# A nanobody against a bacterial heptose adenylyltransferase

A phenylalanine at the very end of the target chain is the most distinctive residue of this site. The target is bacterial D-glycero-beta-D-manno-heptose 1-phosphate adenylyltransferase, and the binder was a nanobody, numbered here sequentially along its chain. All structures and binding effects below were computed, not measured.

Target sequence: MKIRESSPALRDELSQRPAEKIVFTNGVFDLLHPGHIQLLQYAREQGDILVVGVNDDASVRRLKGEKRPLFPLNERMEILAALECVDFVVPFSEDTPLQLIQALGNIDVLVKGGDYAPGQVVGRQEVEGRGGKLCLFKLAEKYSTSALIDKIVKNF

Starting nanobody: QVQLVESGGGLVQTGDSLRLSCAASGRTSLIILMGWFRQAPGKERELVAAILWSAGLTYYADFAKGRFTISRDNAKNMLYLRMSSLKPEDTAVYYCAAKVRYIRGNTLSYKIYWGQGTQVTVSS

Predicted starting complex, target first:
């Protein structure tokens, strides 16, 4: 099952795959759109196993405001898990993925979407400290959750 | 994967109110949008109202604004349409529809599921 809790069992499972590169990326993923797909496909291409960290509902409300998320955590995770390029989906409750990255422990490639400066990427030190690397992916600027919702309704 | 069953139609008089219901079952977690459509004899099926399933944001056709209210109960997987100030021109078969996200591999697409329809007849 692709949907997992952060646990010692998950960490052990990942650690027993030394020939496979573990890629991590994270996000809110509040209604998937092609920009999300492009990011996730890029991330999967950087290794063999893609682990996607997903903000829980309370974390999203703290980061995006009370009118978000549009979709509850269970629905956001179910949709991500349906993607062929996604191997694991793991929720986290904190404002950043740092604790999840630390708990997983075996990340070879950290992928971050958007216009982050490398020094601003949470978890970079943890991943690079064990010999992994950071990859930045520039998202297509046209995609937004609001624009997608309007299109879905208009084409109903 | 998604089944829709409408109820609540019938014969009413001009000025009356009526509530339509639609029960959704199956893989309802993939529903993005639900709505009501209507089709009068000899006319094309037209949107009445739509609602984003999880968020509850609503959209109405111009003829429905101020007279019709769409709502949902996510716990019971029920969609509703409360129609007030009904007119003979509202006479139609009313259909429940669900827009469902379909994912194959890494491709996003959508499928629309339809109910059987329920007749609303508004007499003079």
């Amino acid at each position: 099952m692709k949907i997992r809790e952060s646990s010692p069992a998950l960490r052990d499972e990942l650690s027993q795959r030394p020939a496979e590169k573990i890629v991590f990326t994270n996000g809110v993923f509040d209604l998937l759109h092609p920009g999300h797909i492009q990011l996730l496909q890029y991330a999967r291409e950087q290794g063999d196993i893609l682990v996607v960290g997903v903000n829980d509902d309370a974390s999203v409300r703290r980061l995006k405001g009370e009118k978000r998320p549009l979709f509850p955590l269970n629905e956001r995770m179910e949709i991500l898990a349906a993607l062929e390029c996604v191997d694991f989906v793991v929720p986290f409750s904190e404002d950043t993925p740092l604790q999840l990255i630390q708990a997983l422990g075996n990340i070879d490639v950290l992928v971050k979407g958007g216009d982050y400066a490398p020094g601003q990427v949470v978890g970079r030190q943890e991943v690079e400290g064990r010999g992994g690397k950071l990859c930045l992916f520039k998202l297509a600027e046209k995609y937004s959750t609001s624009a997608l919702i309007d299109k879905i309704v208009k084409n109903f | 994967q998604v089944q829709l069953v409408e109820s609540g139609g019938g014969l009413v008089q001009t000025g009356d109110s009526l509530r339509l219901s639609c029960a959704a079952s199956g893989r309802t977690s993939l529903i993005i949008l639900m709505g009501w459509f209507r089709q009068a004899p000899g006319k094309e099926r037209e949107l009445v109202a739509a609602i984003l399933w999880s968020a509850g944001l609503t959209y109405y056709a111009d003829f429905a604004k101020g007279r019709f209210t769409i709502s949902r109960d996510n716990a019971k997987n029920m969609l509703y349409l409360r129609m007030s100030s009904l007119k003979p021109e509202d006479t139609a078969v009313y259909y429940c529809a669900a827009k469902v996200r379909y994912i194959r591999g890494n491709t996003l697409s959508y499928k629309i599921y339809w109910g059987q329809g329920t007749q609303v007849t508004v007499s003079s």

In the starting model, nanobody Leu33, Phe37, Leu47, Ala50, Ala97, Lys99 and Ile112 surrounded that terminal residue, target Phe156. CDR1 and CDR2 reached target Glu78 and Glu75, while CDR3 extended to target Glu84 and Cys85. Each design mutated the running best, initially the starting nanobody, and was compared with it.

## Design 1

Mutating serine 29 to aspartate and tyrosine 59 to proline was predicted to destabilize the complex greatly. Ser29 had hydrogen-bonded to target Glu78, and Tyr59 had rested against target Val153. No reliable binding mode emerged. Charge repulsion or a proline-distorted strand could each explain this.

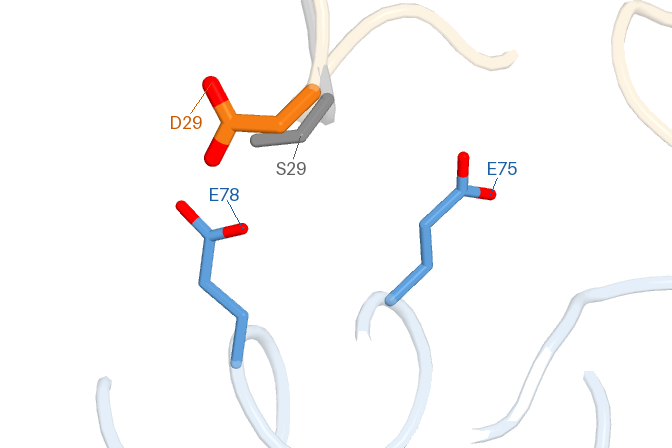
Serine 29 to aspartate, laid onto the earlier pose near target Glu75 and Glu78, with the old side chain gray, the new one orange and target residues blue. Only one of the repeated predictions is pictured each time, with dashes for its possible hydrogen bonds; a bond that most other predictions lack is treated as absent in the text.

## Design 2

With alanine 50 changed to leucine and tyrosine 110 to threonine, predicted binding was much weaker. Ala50 had sat against target Phe156, while Tyr110 only grazed target Ile152. The variant could not be placed with confidence. Leucine may have crowded Phe156, though neither mutation was tested alone.

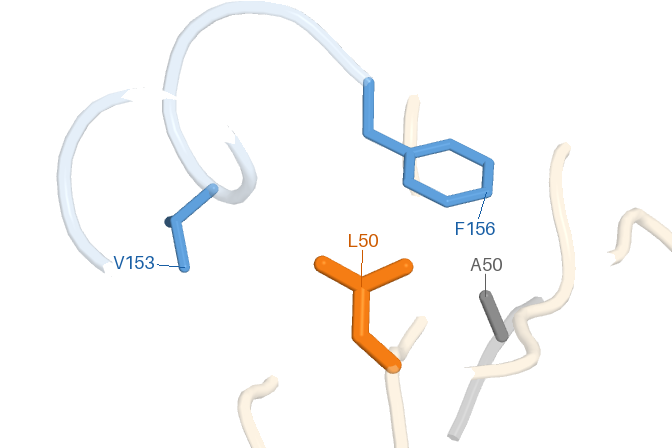
Alanine 50 to leucine, with target Val153 and Phe156.

## Design 3

Leucine 52 to valine greatly improved the modelled interface and became the running best. In CDR2, leucine had pressed on target Ile149, whereas valine merely brushed it and Phe71. Nanobody Leu30 gained contact with target Glu78 and Tyr59 a hydrogen bond to target Asp150, while Leu108 lost target Ile37. The shorter side chain perhaps let its neighbours settle better.

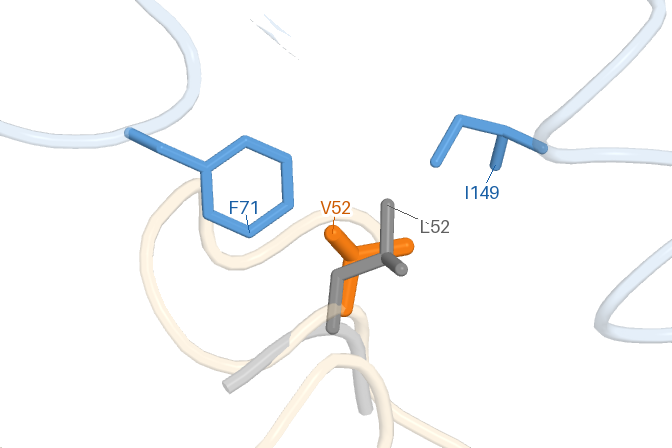
Leucine 52 to valine, with target Phe71 and Ile149.

## Design 4

Tyrosine 59 to asparagine, with glycine 105 to arginine, had a strongly negative predicted effect. Tyr59 had reached target Asp150 and Val153, and Gly105 had made a main-chain hydrogen bond with target Glu84. The model left the binding mode unresolved, and either change could have been responsible.

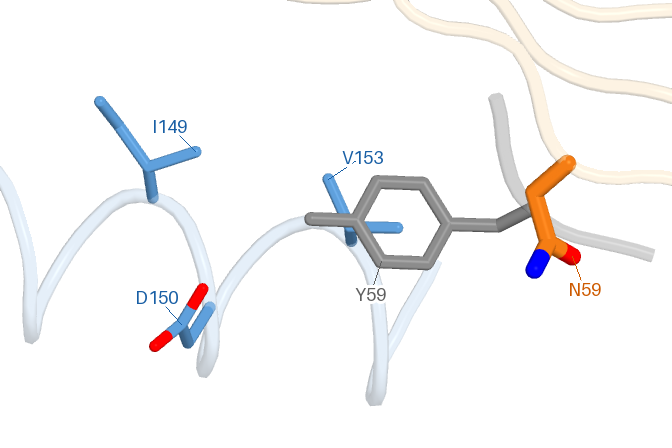
Tyrosine 59 to asparagine, with target Ile149, Asp150 and Val153.

## Design 5

Changing isoleucine 31 to phenylalanine and glycine 105 to isoleucine sharply reduced predicted binding, leaving no dependable orientation. Ile31 had lacked any consistent target contact. A branched side chain at 105 may have hindered the main-chain approach to target Glu84, but its effect was not isolated.

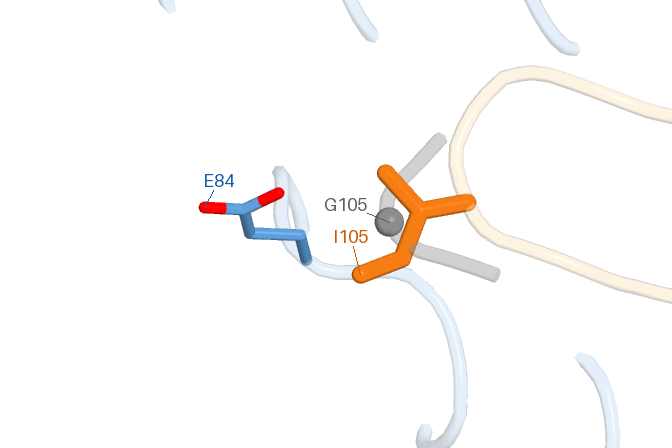
Glycine 105 to isoleucine, with target Glu84.

## Design 6

Asparagine 106 to aspartate made the modelled interface deteriorate severely. This CDR3 asparagine had nestled against target Gln41, Glu84 and Cys85, hydrogen-bonding to the backbone of the last two. Aspartate gave no trustworthy complex, probably because it cannot donate side-chain hydrogen bonds and brings negative charge near Glu84.

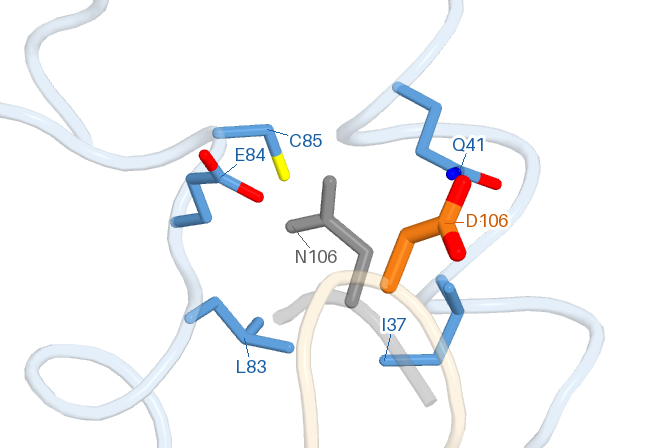
Asparagine 106 to aspartate, laid onto the earlier pose near target Gln41, Glu84 and Cys85.

## Design 7

Predicted binding was far weaker after mutating alanine 50 to phenylalanine. Alanine's methyl group had touched target Phe156, but with a ring there the nanobody found no convincing placement. Together with design 2, this suggested that bulk at 50 takes space the target's ring needs.

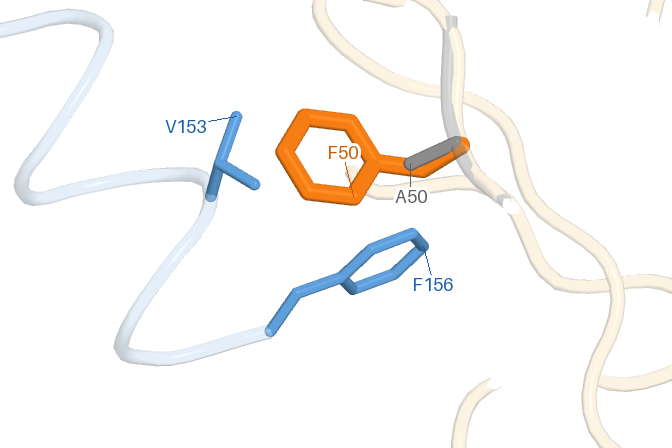
Alanine 50 to phenylalanine, laid onto the earlier pose near target Val153 and Phe156.

## Design 8

Arginine 101 to tryptophan was predicted to stabilize the complex and became the running best. Arginine had leaned on target Ile79, and tryptophan covered Leu31 as well, suggesting that a broad ring suits this nonpolar patch. Nanobody Tyr59 and Leu108 gained target Ile149 and Ile37 respectively, while Ile32 and Ser54 lost target Ile152 and Phe71.

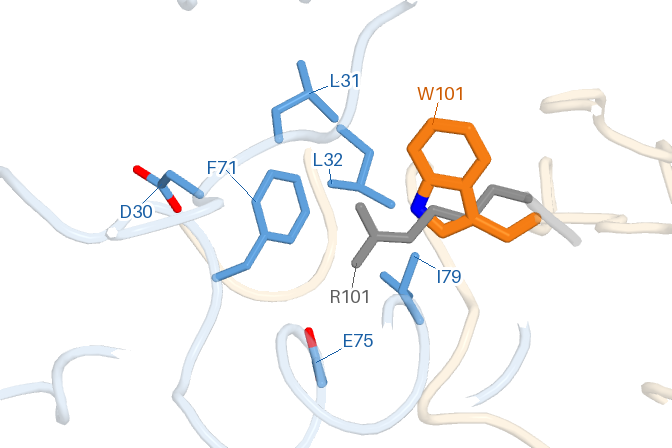
Arginine 101 to tryptophan, with target Leu31, Leu32 and Ile79.

## Design 9

Glycine 105 to asparagine reduced predicted binding. The main-chain hydrogen bond with target Glu84 gave way to a glancing contact, although nanobody Ser54 regained target Phe71. As with the other replacements at 105, a side chain may have interfered with a loop shape that glycine allows.

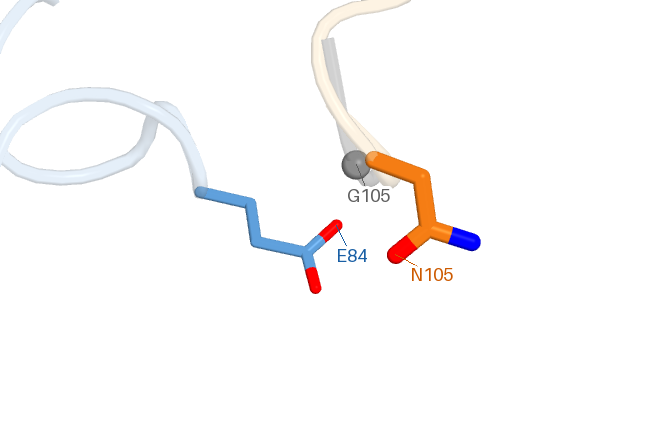
Glycine 105 to asparagine, with target Glu84.

## Design 10

The predicted effect of leucine 108 to lysine plus isoleucine 112 to tryptophan was strongly negative. Leu108 had lain against target Leu32, His33 and Ile37, and Ile112 against target Phe156. No credible arrangement remained, possibly because of charge on the first surface or crowding at the second.

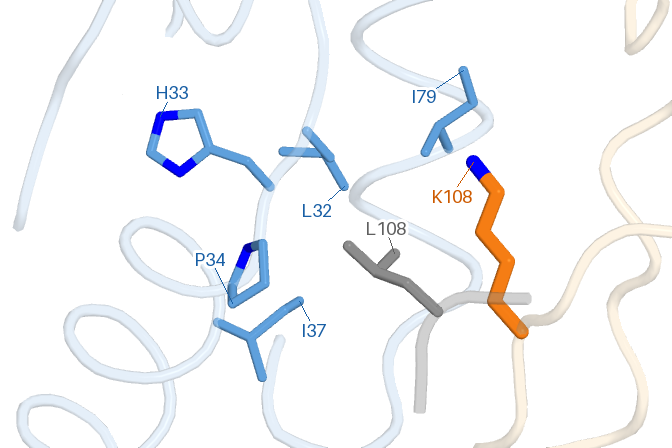
Leucine 108 to lysine, laid onto the earlier pose near target Leu32, His33 and Ile37.

## Design 11

Glycine 35 to asparagine and isoleucine 103 to arginine together made predicted binding much weaker, with the nanobody's position uncertain. Gly35 had skimmed target Phe156, and Ile103 had covered target Ile79 and Ala82. Both mutations put larger polar groups beside nonpolar surfaces, so either was a plausible cause.

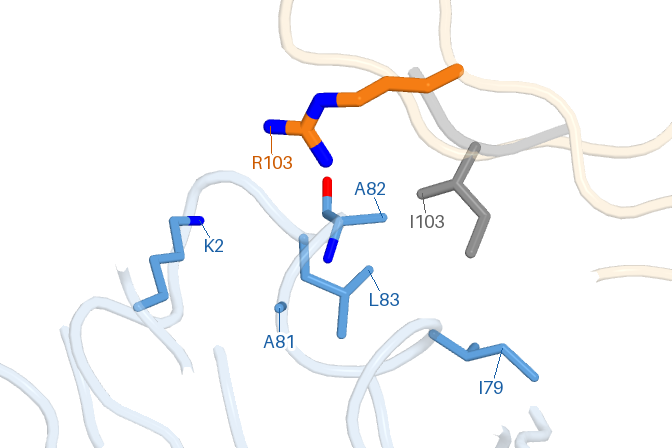
Isoleucine 103 to arginine, laid onto the earlier pose near target Ile79, Ala82 and Leu83.

## Design 12

Lysine 99 to histidine, combined with glycine 105 to asparagine, was predicted to destabilize the complex severely. Lys99 had contacted target Ile152 and Phe156 and hydrogen-bonded to the backbone of Ile152 and Asn155. No dependable binding mode survived. Asn105 alone had cost less, so the shorter histidine probably added to the loss.

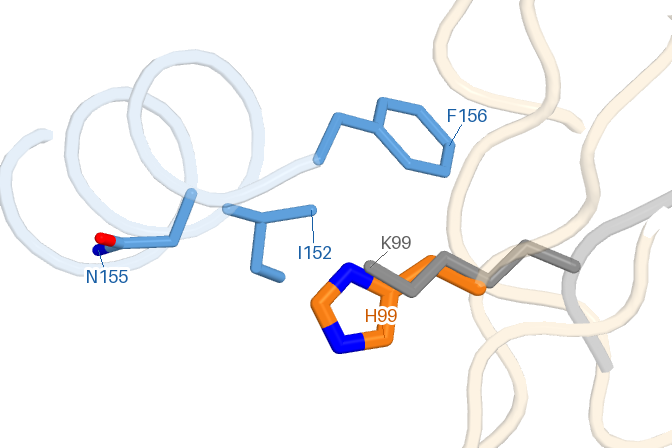
Lysine 99 to histidine, with target Ile152, Asn155 and Phe156.

## Design 13

Isoleucine 32 to valine left predicted binding essentially unchanged and was not kept. Isoleucine had rested on target Phe71, while valine lightly touched Phe71 and Ile152. This CDR1 position apparently tolerated slight trimming.

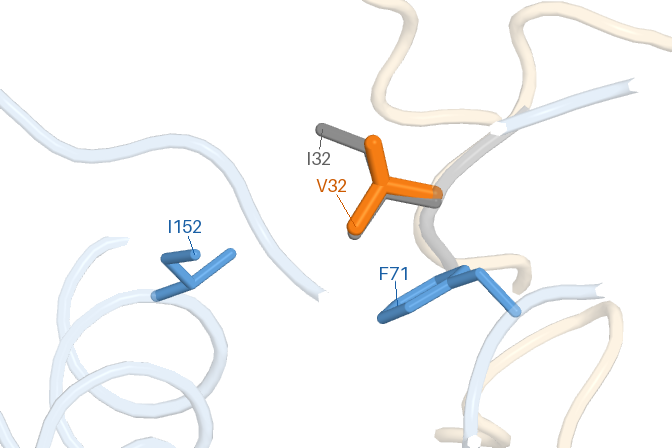
Isoleucine 32 to valine, with target Phe71 and Ile152.

## Design 14

With leucine 30 mutated to phenylalanine and valine 100 to alanine, predicted binding was stronger, giving a new running best. Leu30 had contacted target Glu78, and phenylalanine extended to Ile79 and Ala82. Position 100 had no consistent target contact before or after. Wider coverage of the helix may have helped, but the mutations were not separated.

Nanobody Ile32 and Ser54 regained target Ile152 and Phe71. Meanwhile, Arg27 lost its salt bridge to target Glu78, and Tyr59 and Ile103 lost target Ile149 and Ile79 respectively.

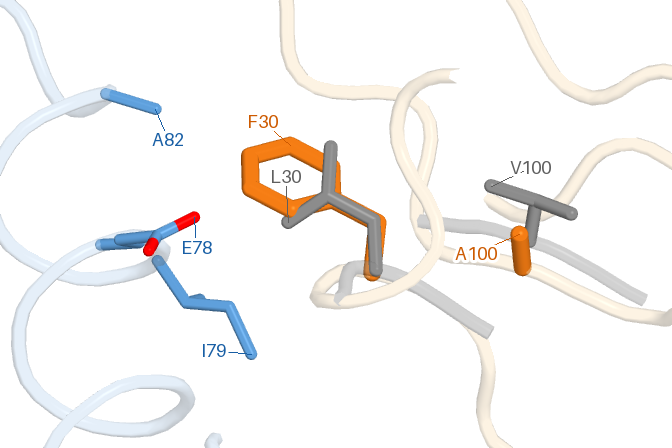
Leucine 30 to phenylalanine and valine 100 to alanine, with target Glu78, Ile79 and Ala82.

## Design 15

The modelled interface deteriorated with valine 52 changed to isoleucine and alanine 55 to valine. Val52 had sat against target Ile149, but isoleucine only brushed it and Val153. Position 55 kept target Leu70. Nanobody Ser54 traded its hydrogen bond with target Glu75 for one to the Leu70 backbone, suggesting that added bulk shifted CDR2.

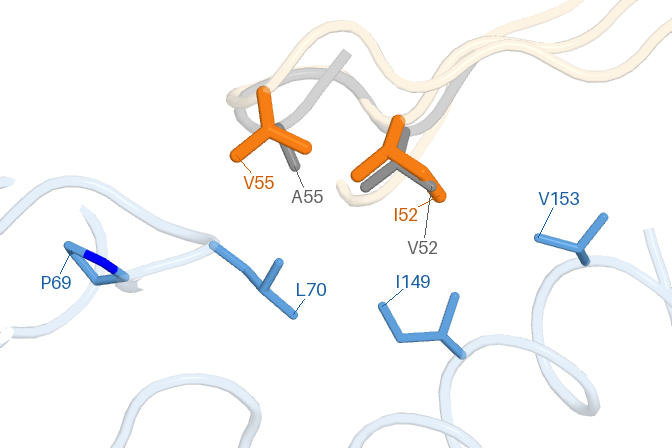
Valine 52 to isoleucine and alanine 55 to valine, with target Leu70, Ile149 and Val153.

## Design 16

Tryptophan 101 to arginine, with lysine 111 to tyrosine, greatly reduced predicted binding and yielded no reliable complex. Trp101 had by then covered target Leu31, Leu32 and Ile79, while Lys111 had no lasting contact. Earlier designs accommodated Arg101, so losing the ring may not explain the whole decline.

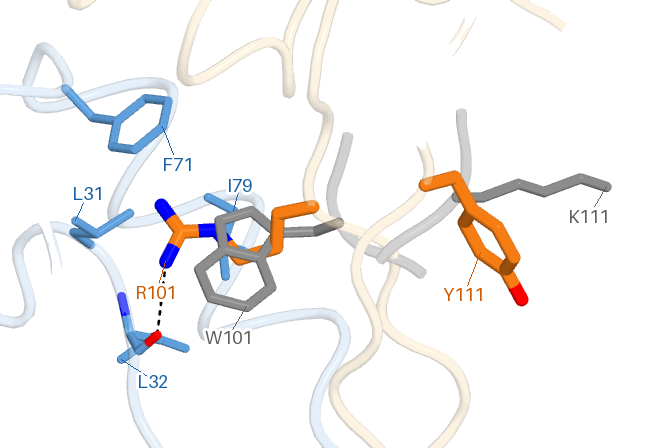
Tryptophan 101 to arginine and lysine 111 to tyrosine, with target Leu31, Leu32 and Ile79.

## Design 17

Lysine 99 to tyrosine had a strongly negative predicted effect. Tyrosine still touched target Ile152 and Phe156 but lacked lysine's hydrogen bonds to the Ile152 and Asn155 backbone. Nanobody Ile32 and Tyr110 also lost target Ile152. A ring apparently could not replace a flexible amine suited to the carbonyls at a helix end.

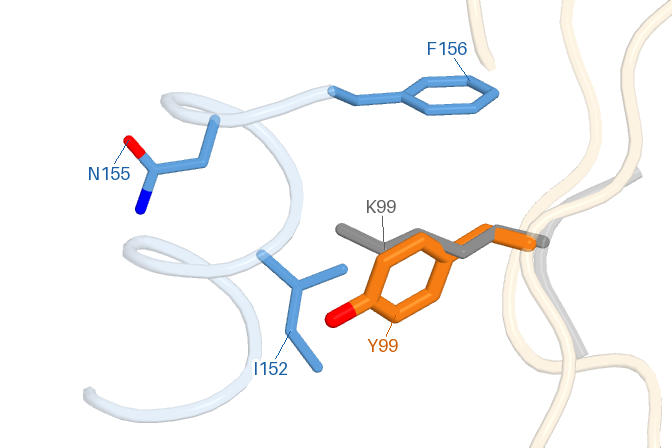
Lysine 99 to tyrosine, with target Ile152, Asn155 and Phe156.

## The overall best

Design 14 was the overall best, carrying Phe30, Val52, Ala100 and Trp101. Its interface was modelled confidently, and its predicted binding was much stronger than the starting nanobody's.

Final nanobody: QVQLVESGGGLVQTGDSLRLSCAASGRTSFIILMGWFRQAPGKERELVAAIVWSAGLTYYADFAKGRFTISRDNAKNMLYLRMSSLKPEDTAVYYCAAKAWYIRGNTLSYKIYWGQGTQVTVSS

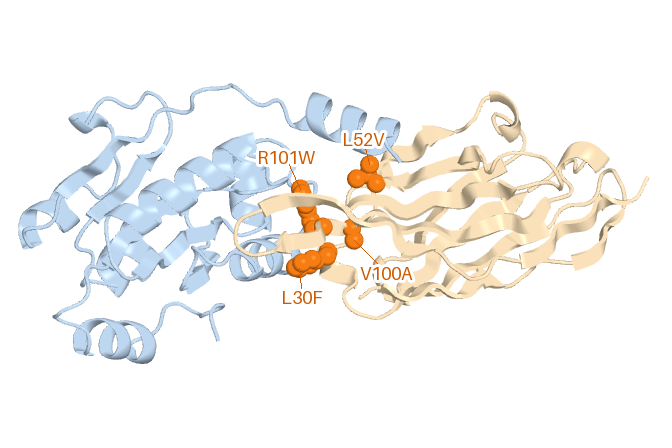
The whole final complex, with the target pale blue, the nanobody pale orange and side chains differing from the start as orange spheres.

## What this target wants from a binder

The predictions favored a largely nonpolar cradle for target Phe156, formed by nanobody Leu33, Phe37, Ala50, Ala97 and Ile112, with position 50 kept small. They also favored specific hydrogen bonds to the target backbone: Lys99 to Ile152 and Asn155, Gly105 to Glu84, and Asn106 to Glu84 and Cys85.

Around target Leu31, Ile79 and Ala82, they favored nonpolar coverage from nanobody Trp101 and possibly Phe30. The best design also kept nonpolar Ile103 and Leu108, with Ser29 and Ser54 bonding to target Glu78 and Glu75. Beside target Ile149, compact valine was preferred at nanobody position 52.

The predictions argued against bulk at nanobody position 50, rings at 99, side chains at 105 and negative charge at 106.